User: A tryptophan stands out in the loop at the tail of my target, a PilZ domain-containing protein from unclassified Acidobacteriota. How does my 85-residue minibinder meet it and the surrounding site?

Target: METDSAKRLHKSIPRERPFAFRYPFAAEAEILDLKSGTRLSGMTSDLSLGGCFVCTRRPLEVGTRVHLILKYKNHSAIMLAAVRVLKPRIGMGLQALELDSSSIGTFLRWLYDLRESRGIPAVPWPEDE

Starting binder: MTVEERKRRDRKEIKELRKIVLGYDKKGLMSFEALTLTLFLMELILLFLKNIQNESDVQAAMFWMRFLRKYVKQFVEKAKRKAAQ

Predicted structure:
């Protein structure tokens, strides 16, 4: 069951863009629906520059704004986000709208480490470099 | 403004920001981590700019450029405080 869900989530990003920068990433997600006050938690399946996908059996409706806290090891990143993709009983895609200033470095560190751990080569500087 | 003009302007801005960051690094005012993560973000944005295909991509590029400016500002302000000591 876990294996099938992980495979489906890894493949589920609909556009094959090698530069979408979506990395498999399992972090605790604490989510507060800012309108209803509903609280929920889940685990991320991926992280990208623009946000993440959170696995939960009770995803929120598209357009819902949330306060999102991602926790990985001993670090947290706090952001304002919106639900952009809903997959019933599976989870939801969250687009980052604003990162707390203390969270920018943490967020980038996670992405940097993810790229390095997967052996993905550095992107060349533009041709006129 | 066309998409190509926007790409050119953003690439030029990234080059200027890179010069600023490297300048502070030369003075010993940036940590290795701050330098590494800033250059990494620039690299990701440059790659994305190269592959823009639609209006949604343009909006994403604008979003990421805003993050880059904020991140560079954060480290420049930290470097200025360190230089004042």

Advisor: All structures and outcomes here are computed, with no experimental check. That tryptophan, target Trp125, lies against binder Arg18, Met42 and Leu46. The binder's second helix also covers the target helix bearing Leu108, Tyr112 and Arg115, while its third helix meets the target strand from Ala96 to Leu99. This design is the first baseline.

User: What happens with binder leucine 44 to glutamine and phenylalanine 48 to valine?

Advisor: Predicted affinity increases, and this mutant becomes the baseline. In the second helix, Gln44 reaches target Leu49, whereas leucine had no consistent partner. Val48 rests on target Phe19, which the bulkier ring only grazed. Either substitution could be responsible.

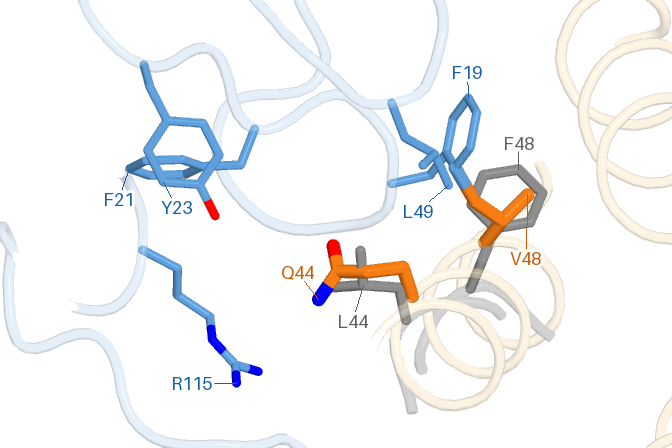
Leucine 44 to glutamine and phenylalanine 48 to valine, with old side chains gray, new ones orange, and target residues including Phe19 and Leu49 blue. These views use one predicted model apiece and draw its polar contacts as dashes; the text follows the consensus of the predictions, so the two can differ.

User: And tyrosine 71 to leucine, in the third helix?

Advisor: It is predicted to be neutral, so the baseline stays. Tyrosine touches target Ile104 and Leu108, while leucine keeps only Ile104. The ring's extra reach appears dispensable.

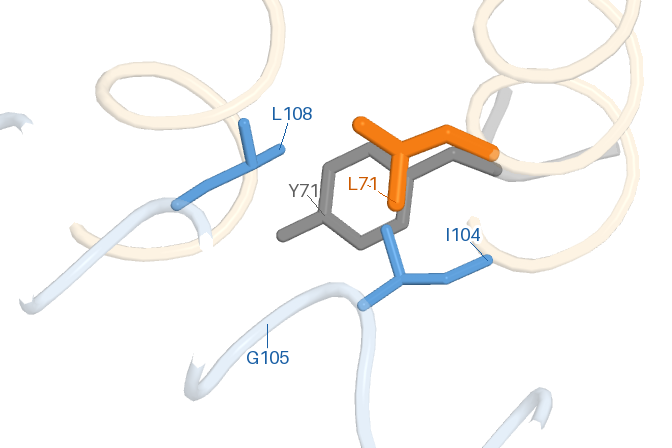
Tyrosine 71 to leucine beside target Ile104, Gly105 and Leu108.

User: What about alanine 60 to leucine, in the same helix?

Advisor: This is a far better predicted binder and the new baseline. Alanine touched target Phe19; leucine meets target Gly50, and binder Leu47 picks up Phe19. The larger hydrophobic side chain plausibly fills space beside the target loop.

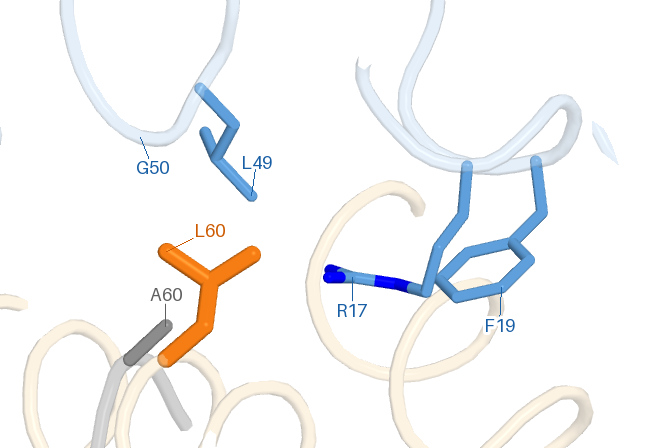
Alanine 60 to leucine near target Phe19, Leu49 and Gly50.

User: Phenylalanine 40 to leucine with leucine 47 to arginine?

Advisor: The pair is predicted to be severely damaging and is dropped. In the baseline's second helix, Phe40 nestles among target Leu108, Leu111, Tyr112 and Arg115, and Leu47 touches target Phe19 and Val123. The mutant cannot be placed reliably, so disrupted hydrophobic packing is only an inference.

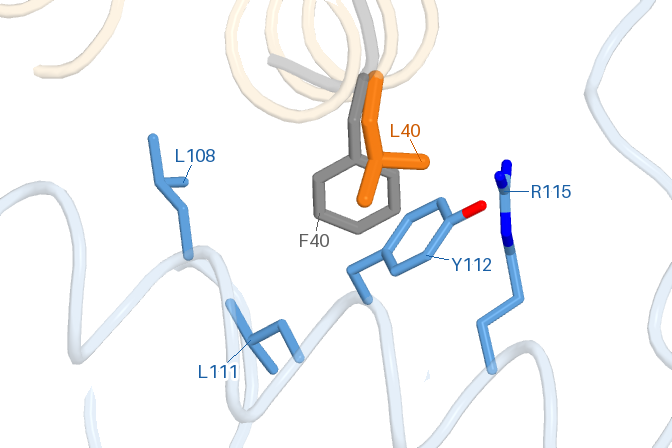
Phenylalanine 40 to leucine, overlaid on the baseline's pose, near target Leu111 and Tyr112.

User: How about phenylalanine 40 to valine, leucine 47 to isoleucine and valine 48 to threonine?

Advisor: Predicted affinity decreases sharply, and the baseline holds. Again no dependable binding geometry emerges. Val48 only skimmed target Phe19 and Leu49, making the loss of binder Phe40 a likelier cause, though all three new residues are beta-branched, a shape helices tend to disfavor.

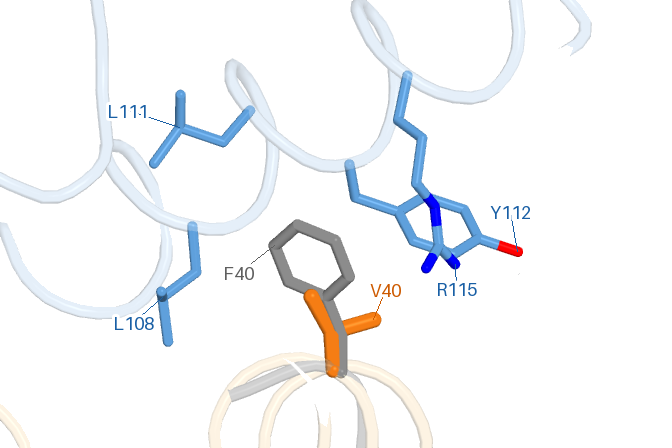
Phenylalanine 40 to valine, superimposed on the baseline's pose, near target Leu108 and Tyr112.

User: What does phenylalanine 67 to valine do?

Advisor: It is predicted to be beneficial and is carried forward. This third-helix position keeps target Leu99 and Ile104 but gives up Glu98. Binder Leu60 now reaches target Phe19 and Leu49, suggesting that less bulk lets the helix settle.

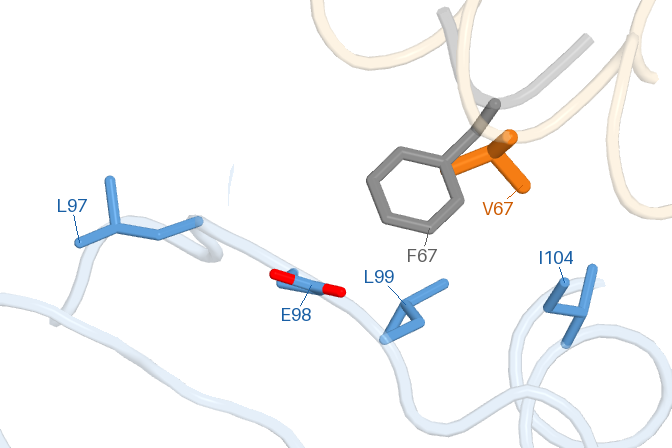
Phenylalanine 67 to valine beside target Glu98, Leu99 and Ile104.

User: Arginine 11 to methionine, glutamate 43 to serine and tyrosine 71 to arginine?

Advisor: That gives a poorer predicted binder, which is set aside. Serine loses Glu43's salt bridge to target Arg115 and its hydrogen bond to the target Val123 backbone. Arg71 keeps target Ile104 and Leu108 but brings charge to a nonpolar patch. Both could matter; position 11 has no lasting contact either way.

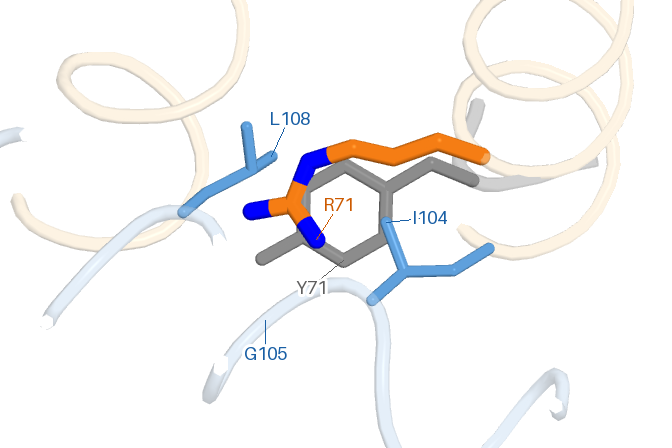
Tyrosine 71 to arginine near target Ile104, Gly105 and Leu108.

User: And phenylalanine 32 to lysine with phenylalanine 75 to glutamine?

Advisor: They are predicted to be tolerated, leaving the baseline unchanged. Neither position engages the target steadily before or after, which probably explains why polar residues serve equally well.

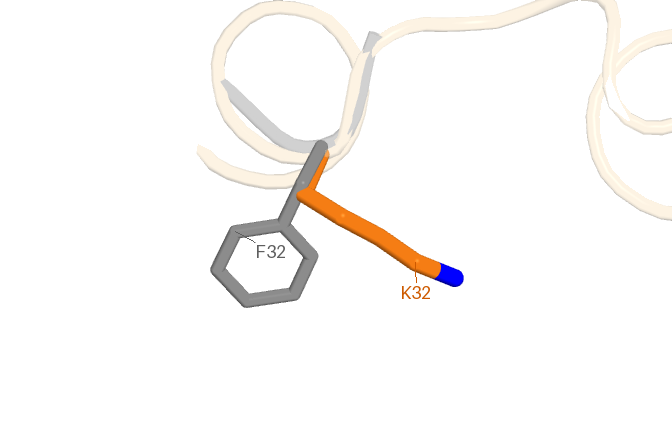
Phenylalanine 32 to lysine, with no target residue close enough to draw.

User: What about phenylalanine 63 to tryptophan?

Advisor: The substitution is predicted to be deleterious, so phenylalanine stays. From the third helix, it lies along target Ala96 through Leu99. Tryptophan adds a hydrogen bond to the target Leu97 backbone but loses Glu98; the larger ring may fit this strand less well.

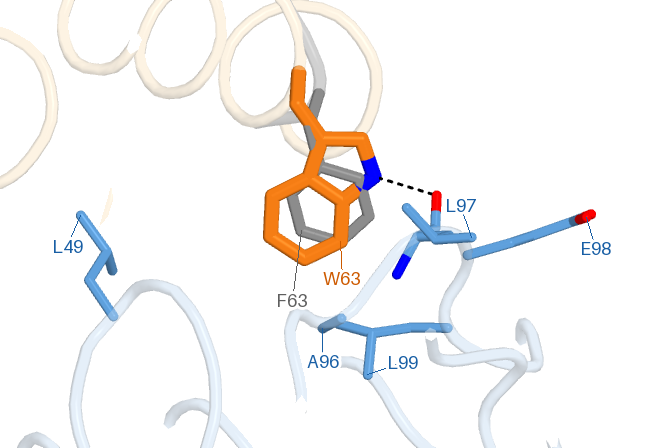
Phenylalanine 63 to tryptophan beside target Ala96 through Leu99.

User: Arginine 11 to proline, leucine 41 to arginine and aspartate 57 to leucine?

Advisor: This is a far poorer predicted binder and is discarded. Its placement is too uncertain to read contacts from. Proline may disturb the first helix, arginine puts charge where Leu41 met target Leu108, and leucine cannot replace Asp57's salt bridge to target Arg17. These possible costs cannot be separated.

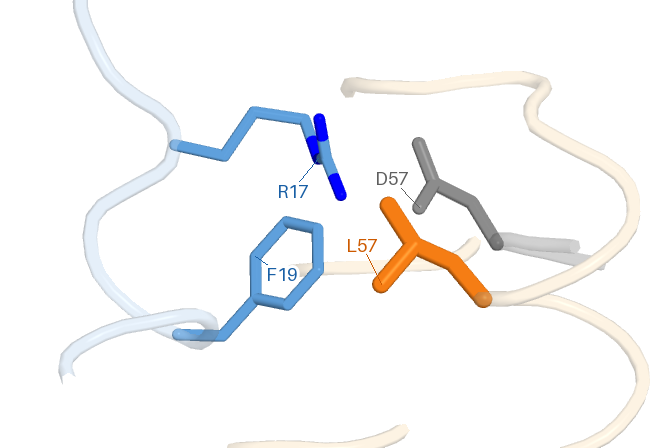
Aspartate 57 to leucine, laid over the baseline's pose, near target Arg17 and Phe19.

User: How do arginine 11 to isoleucine, methionine 42 to arginine and leucine 60 to alanine fare?

Advisor: Predicted affinity decreases steeply, and none is kept. Ile11 just brushes target Trp125, while Arg42 trades methionine's packing on that ring for a salt bridge to target Asp128. Ala60 retains target Phe19 but loses Leu49. Given leucine's earlier benefit, that reversal probably contributes.

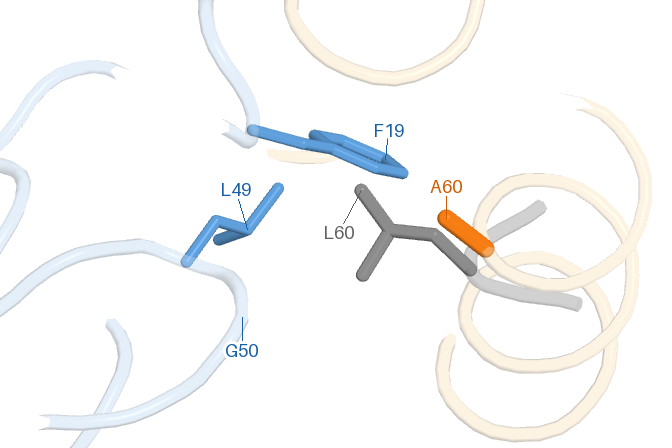
Leucine 60 to alanine near target Phe19, Leu49 and Gly50.

User: And phenylalanine 32 to lysine alone?

Advisor: It is predicted to be neutral, and the baseline stands. Neither side chain at this second-helix position makes sustained contact with the target.

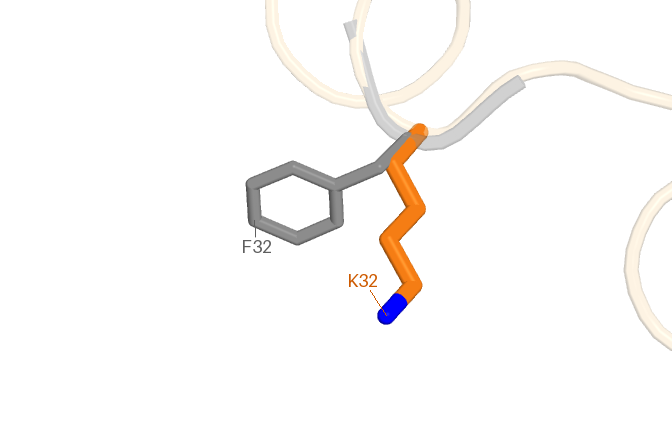
Phenylalanine 32 to lysine, with no target residue within drawing range.

User: What does leucine 37 to methionine do?

Advisor: Predicted affinity is about the same, so leucine remains. Methionine loses target Gly105 but preserves Leu108, Arg109 and Tyr112, apparently supplying a comparable hydrophobic surface.

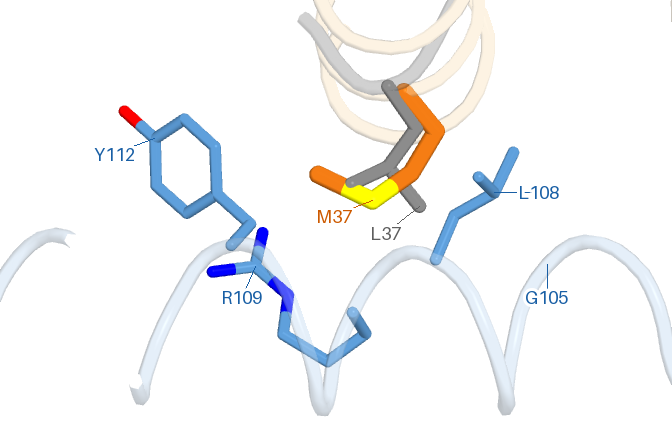
Leucine 37 to methionine among target Gly105, Leu108, Arg109 and Tyr112.

User: Lysine 15 to asparagine plus leucine 41 to valine?

Advisor: The pair is predicted to be tolerated, without displacing the baseline. In the first helix, Asn15 hydrogen-bonds to target Trp125, where the baseline's lysine has no stable partner. Val41 still touches target Leu108, so a smaller nonpolar residue seems adequate.

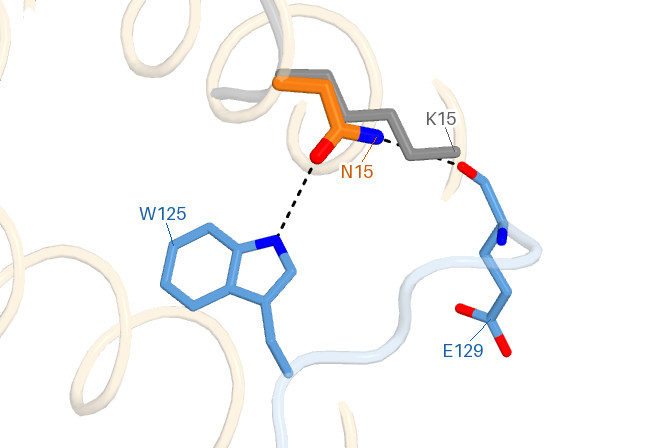
Lysine 15 to asparagine near target Trp125 and Glu129.

User: What about tryptophan 64 to leucine, valine 67 to serine and phenylalanine 75 to glutamine?

Advisor: Together they are predicted to be advantageous, and all join the baseline. Trp64 touched target Leu49, Leu99, Phe107 and Leu108 and hydrogen-bonded to Leu49's backbone; leucine merely grazes Leu49. Ser67 has only slight contact with valine's former partners, target Leu99 and Ile104, and position 75 stays unengaged. These thinner contacts do not explain the gain, though elsewhere binder Asn51 gains a backbone hydrogen bond to target Arg17, and binder Arg66 a salt bridge to target Glu98.

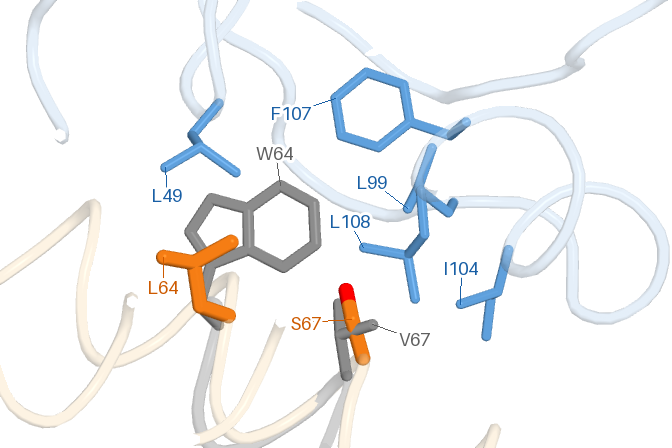
Tryptophan 64 to leucine and valine 67 to serine near target Leu49, Leu99 and Ile104.

User: Leucine 37 to arginine, glutamate 43 to aspartate and leucine 47 to phenylalanine?

Advisor: This combination is predicted to be highly damaging and is dropped. Arg37 loses target Gly105 and Tyr112 and sits near target Arg109, where repulsion is likely. The shorter Asp43 loses the bonds to target Arg115 and Val123. Phe47 adds contact with target Pro18 and Phe19, but its own effect is unresolved.

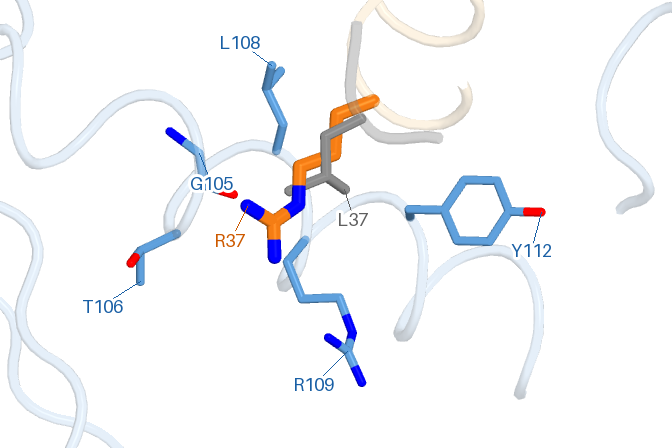
Leucine 37 to arginine beside target Leu108, Arg109 and Tyr112.

User: And glutamate 33 to aspartate with arginine 66 to valine?

Advisor: Predicted affinity holds roughly level, and the baseline stays. Asp33 preserves the salt bridge to target Arg109. Val66 forfeits arginine's bonds to target Glu98 and the Leu97 backbone, so these seem dispensable or offset by new packing elsewhere.

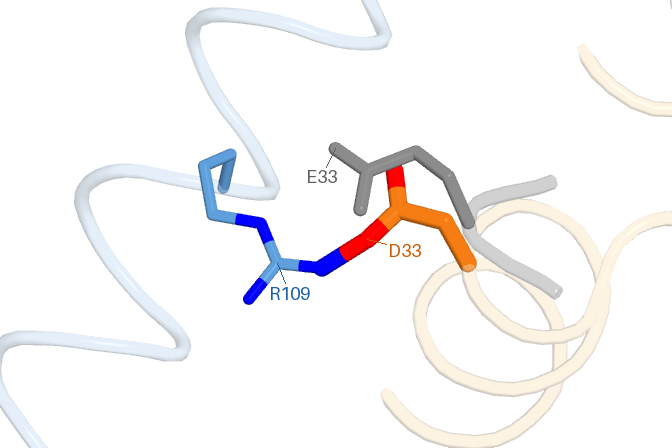
Glutamate 33 to aspartate beside target Arg109.

User: How about leucine 47 to glutamate and glutamine 53 to glutamate?

Advisor: The mutant is predicted to be neutral and is not adopted. Glu47 touches target Val123 as leucine did. In the binder's loop, Glu53 turns a hydrogen bond with target Arg17 into a salt bridge. Each may matter little, or their effects may cancel.

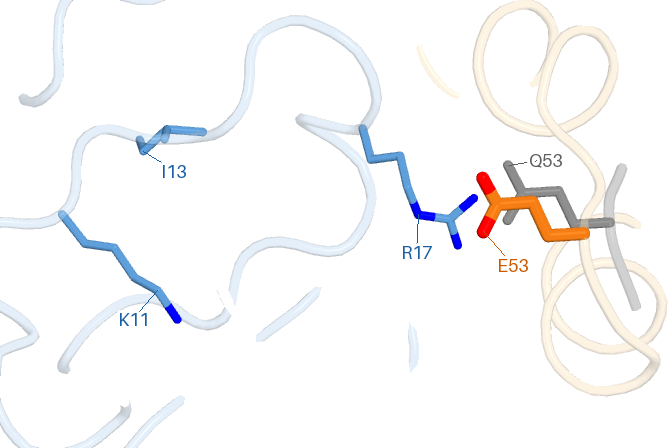
Glutamine 53 to glutamate near target Lys11, Ile13 and Arg17.

User: Glutamate 43 to glutamine with glutamine 53 to asparagine?

Advisor: These are predicted to be tolerated, with no change of baseline. Gln43 exchanges the bonds to target Arg115 and Val123 for packing against Trp125, and the shorter Asn53 scarcely reaches target Arg17. Charge at binder position 43 therefore appears optional.

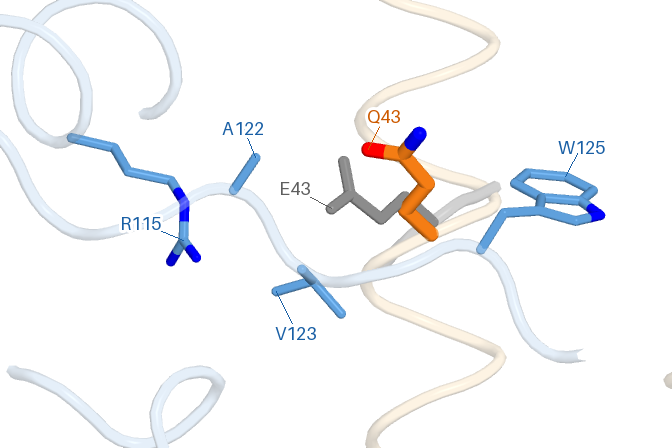
Glutamate 43 to glutamine near target Arg115, Val123 and Trp125.

User: Which design comes out best overall?

Advisor: The mutant carrying Gln44, Val48, Leu60, Leu64, Ser67 and Gln75 is a far better predicted binder than the start, with a confidently modelled interface.

Its sequence: MTVEERKRRDRKEIKELRKIVLGYDKKGLMSFEALTLTLFLMEQILLVLKNIQNESDVQLAMFLMRSLRKYVKQQVEKAKRKAAQ

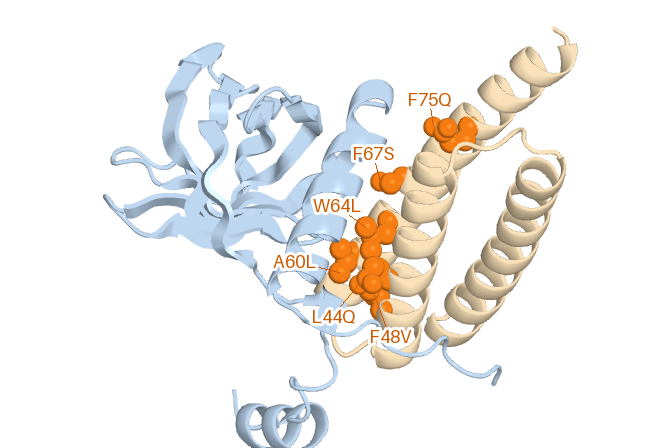
The whole complex, with the target pale blue, the binder pale orange, and side chains that differ from the start as orange spheres.

User: So what does this target want from a binder?

Advisor: The predictions favor a hydrophobic second helix facing target Leu108 and Tyr112: leucine or methionine at binder position 37, phenylalanine at 40, and leucine or valine at 41. Binder Met42 and Leu46 cover target Trp125, while binder Gln44 and Val48 are favored as a pair beside target Leu49 and Phe19.

In the binder's third helix, single substitutions support leucine over alanine at 60, phenylalanine over tryptophan at 63, and something smaller than phenylalanine at 67. Leu64 and Ser67 have support only in combination. Around the edge, acidic binder residues 33 and 57 pair with target Arg109 and Arg17, and binder position 43 accepts glutamate or glutamine, suggesting that length matters more than charge. Binder positions 32 and 75 can be polar.

The predictions argue against arginine at binder positions 37, 41 or 42 and against shortening Phe40 or Glu43, although each of these warnings rests on mutants with several substitutions.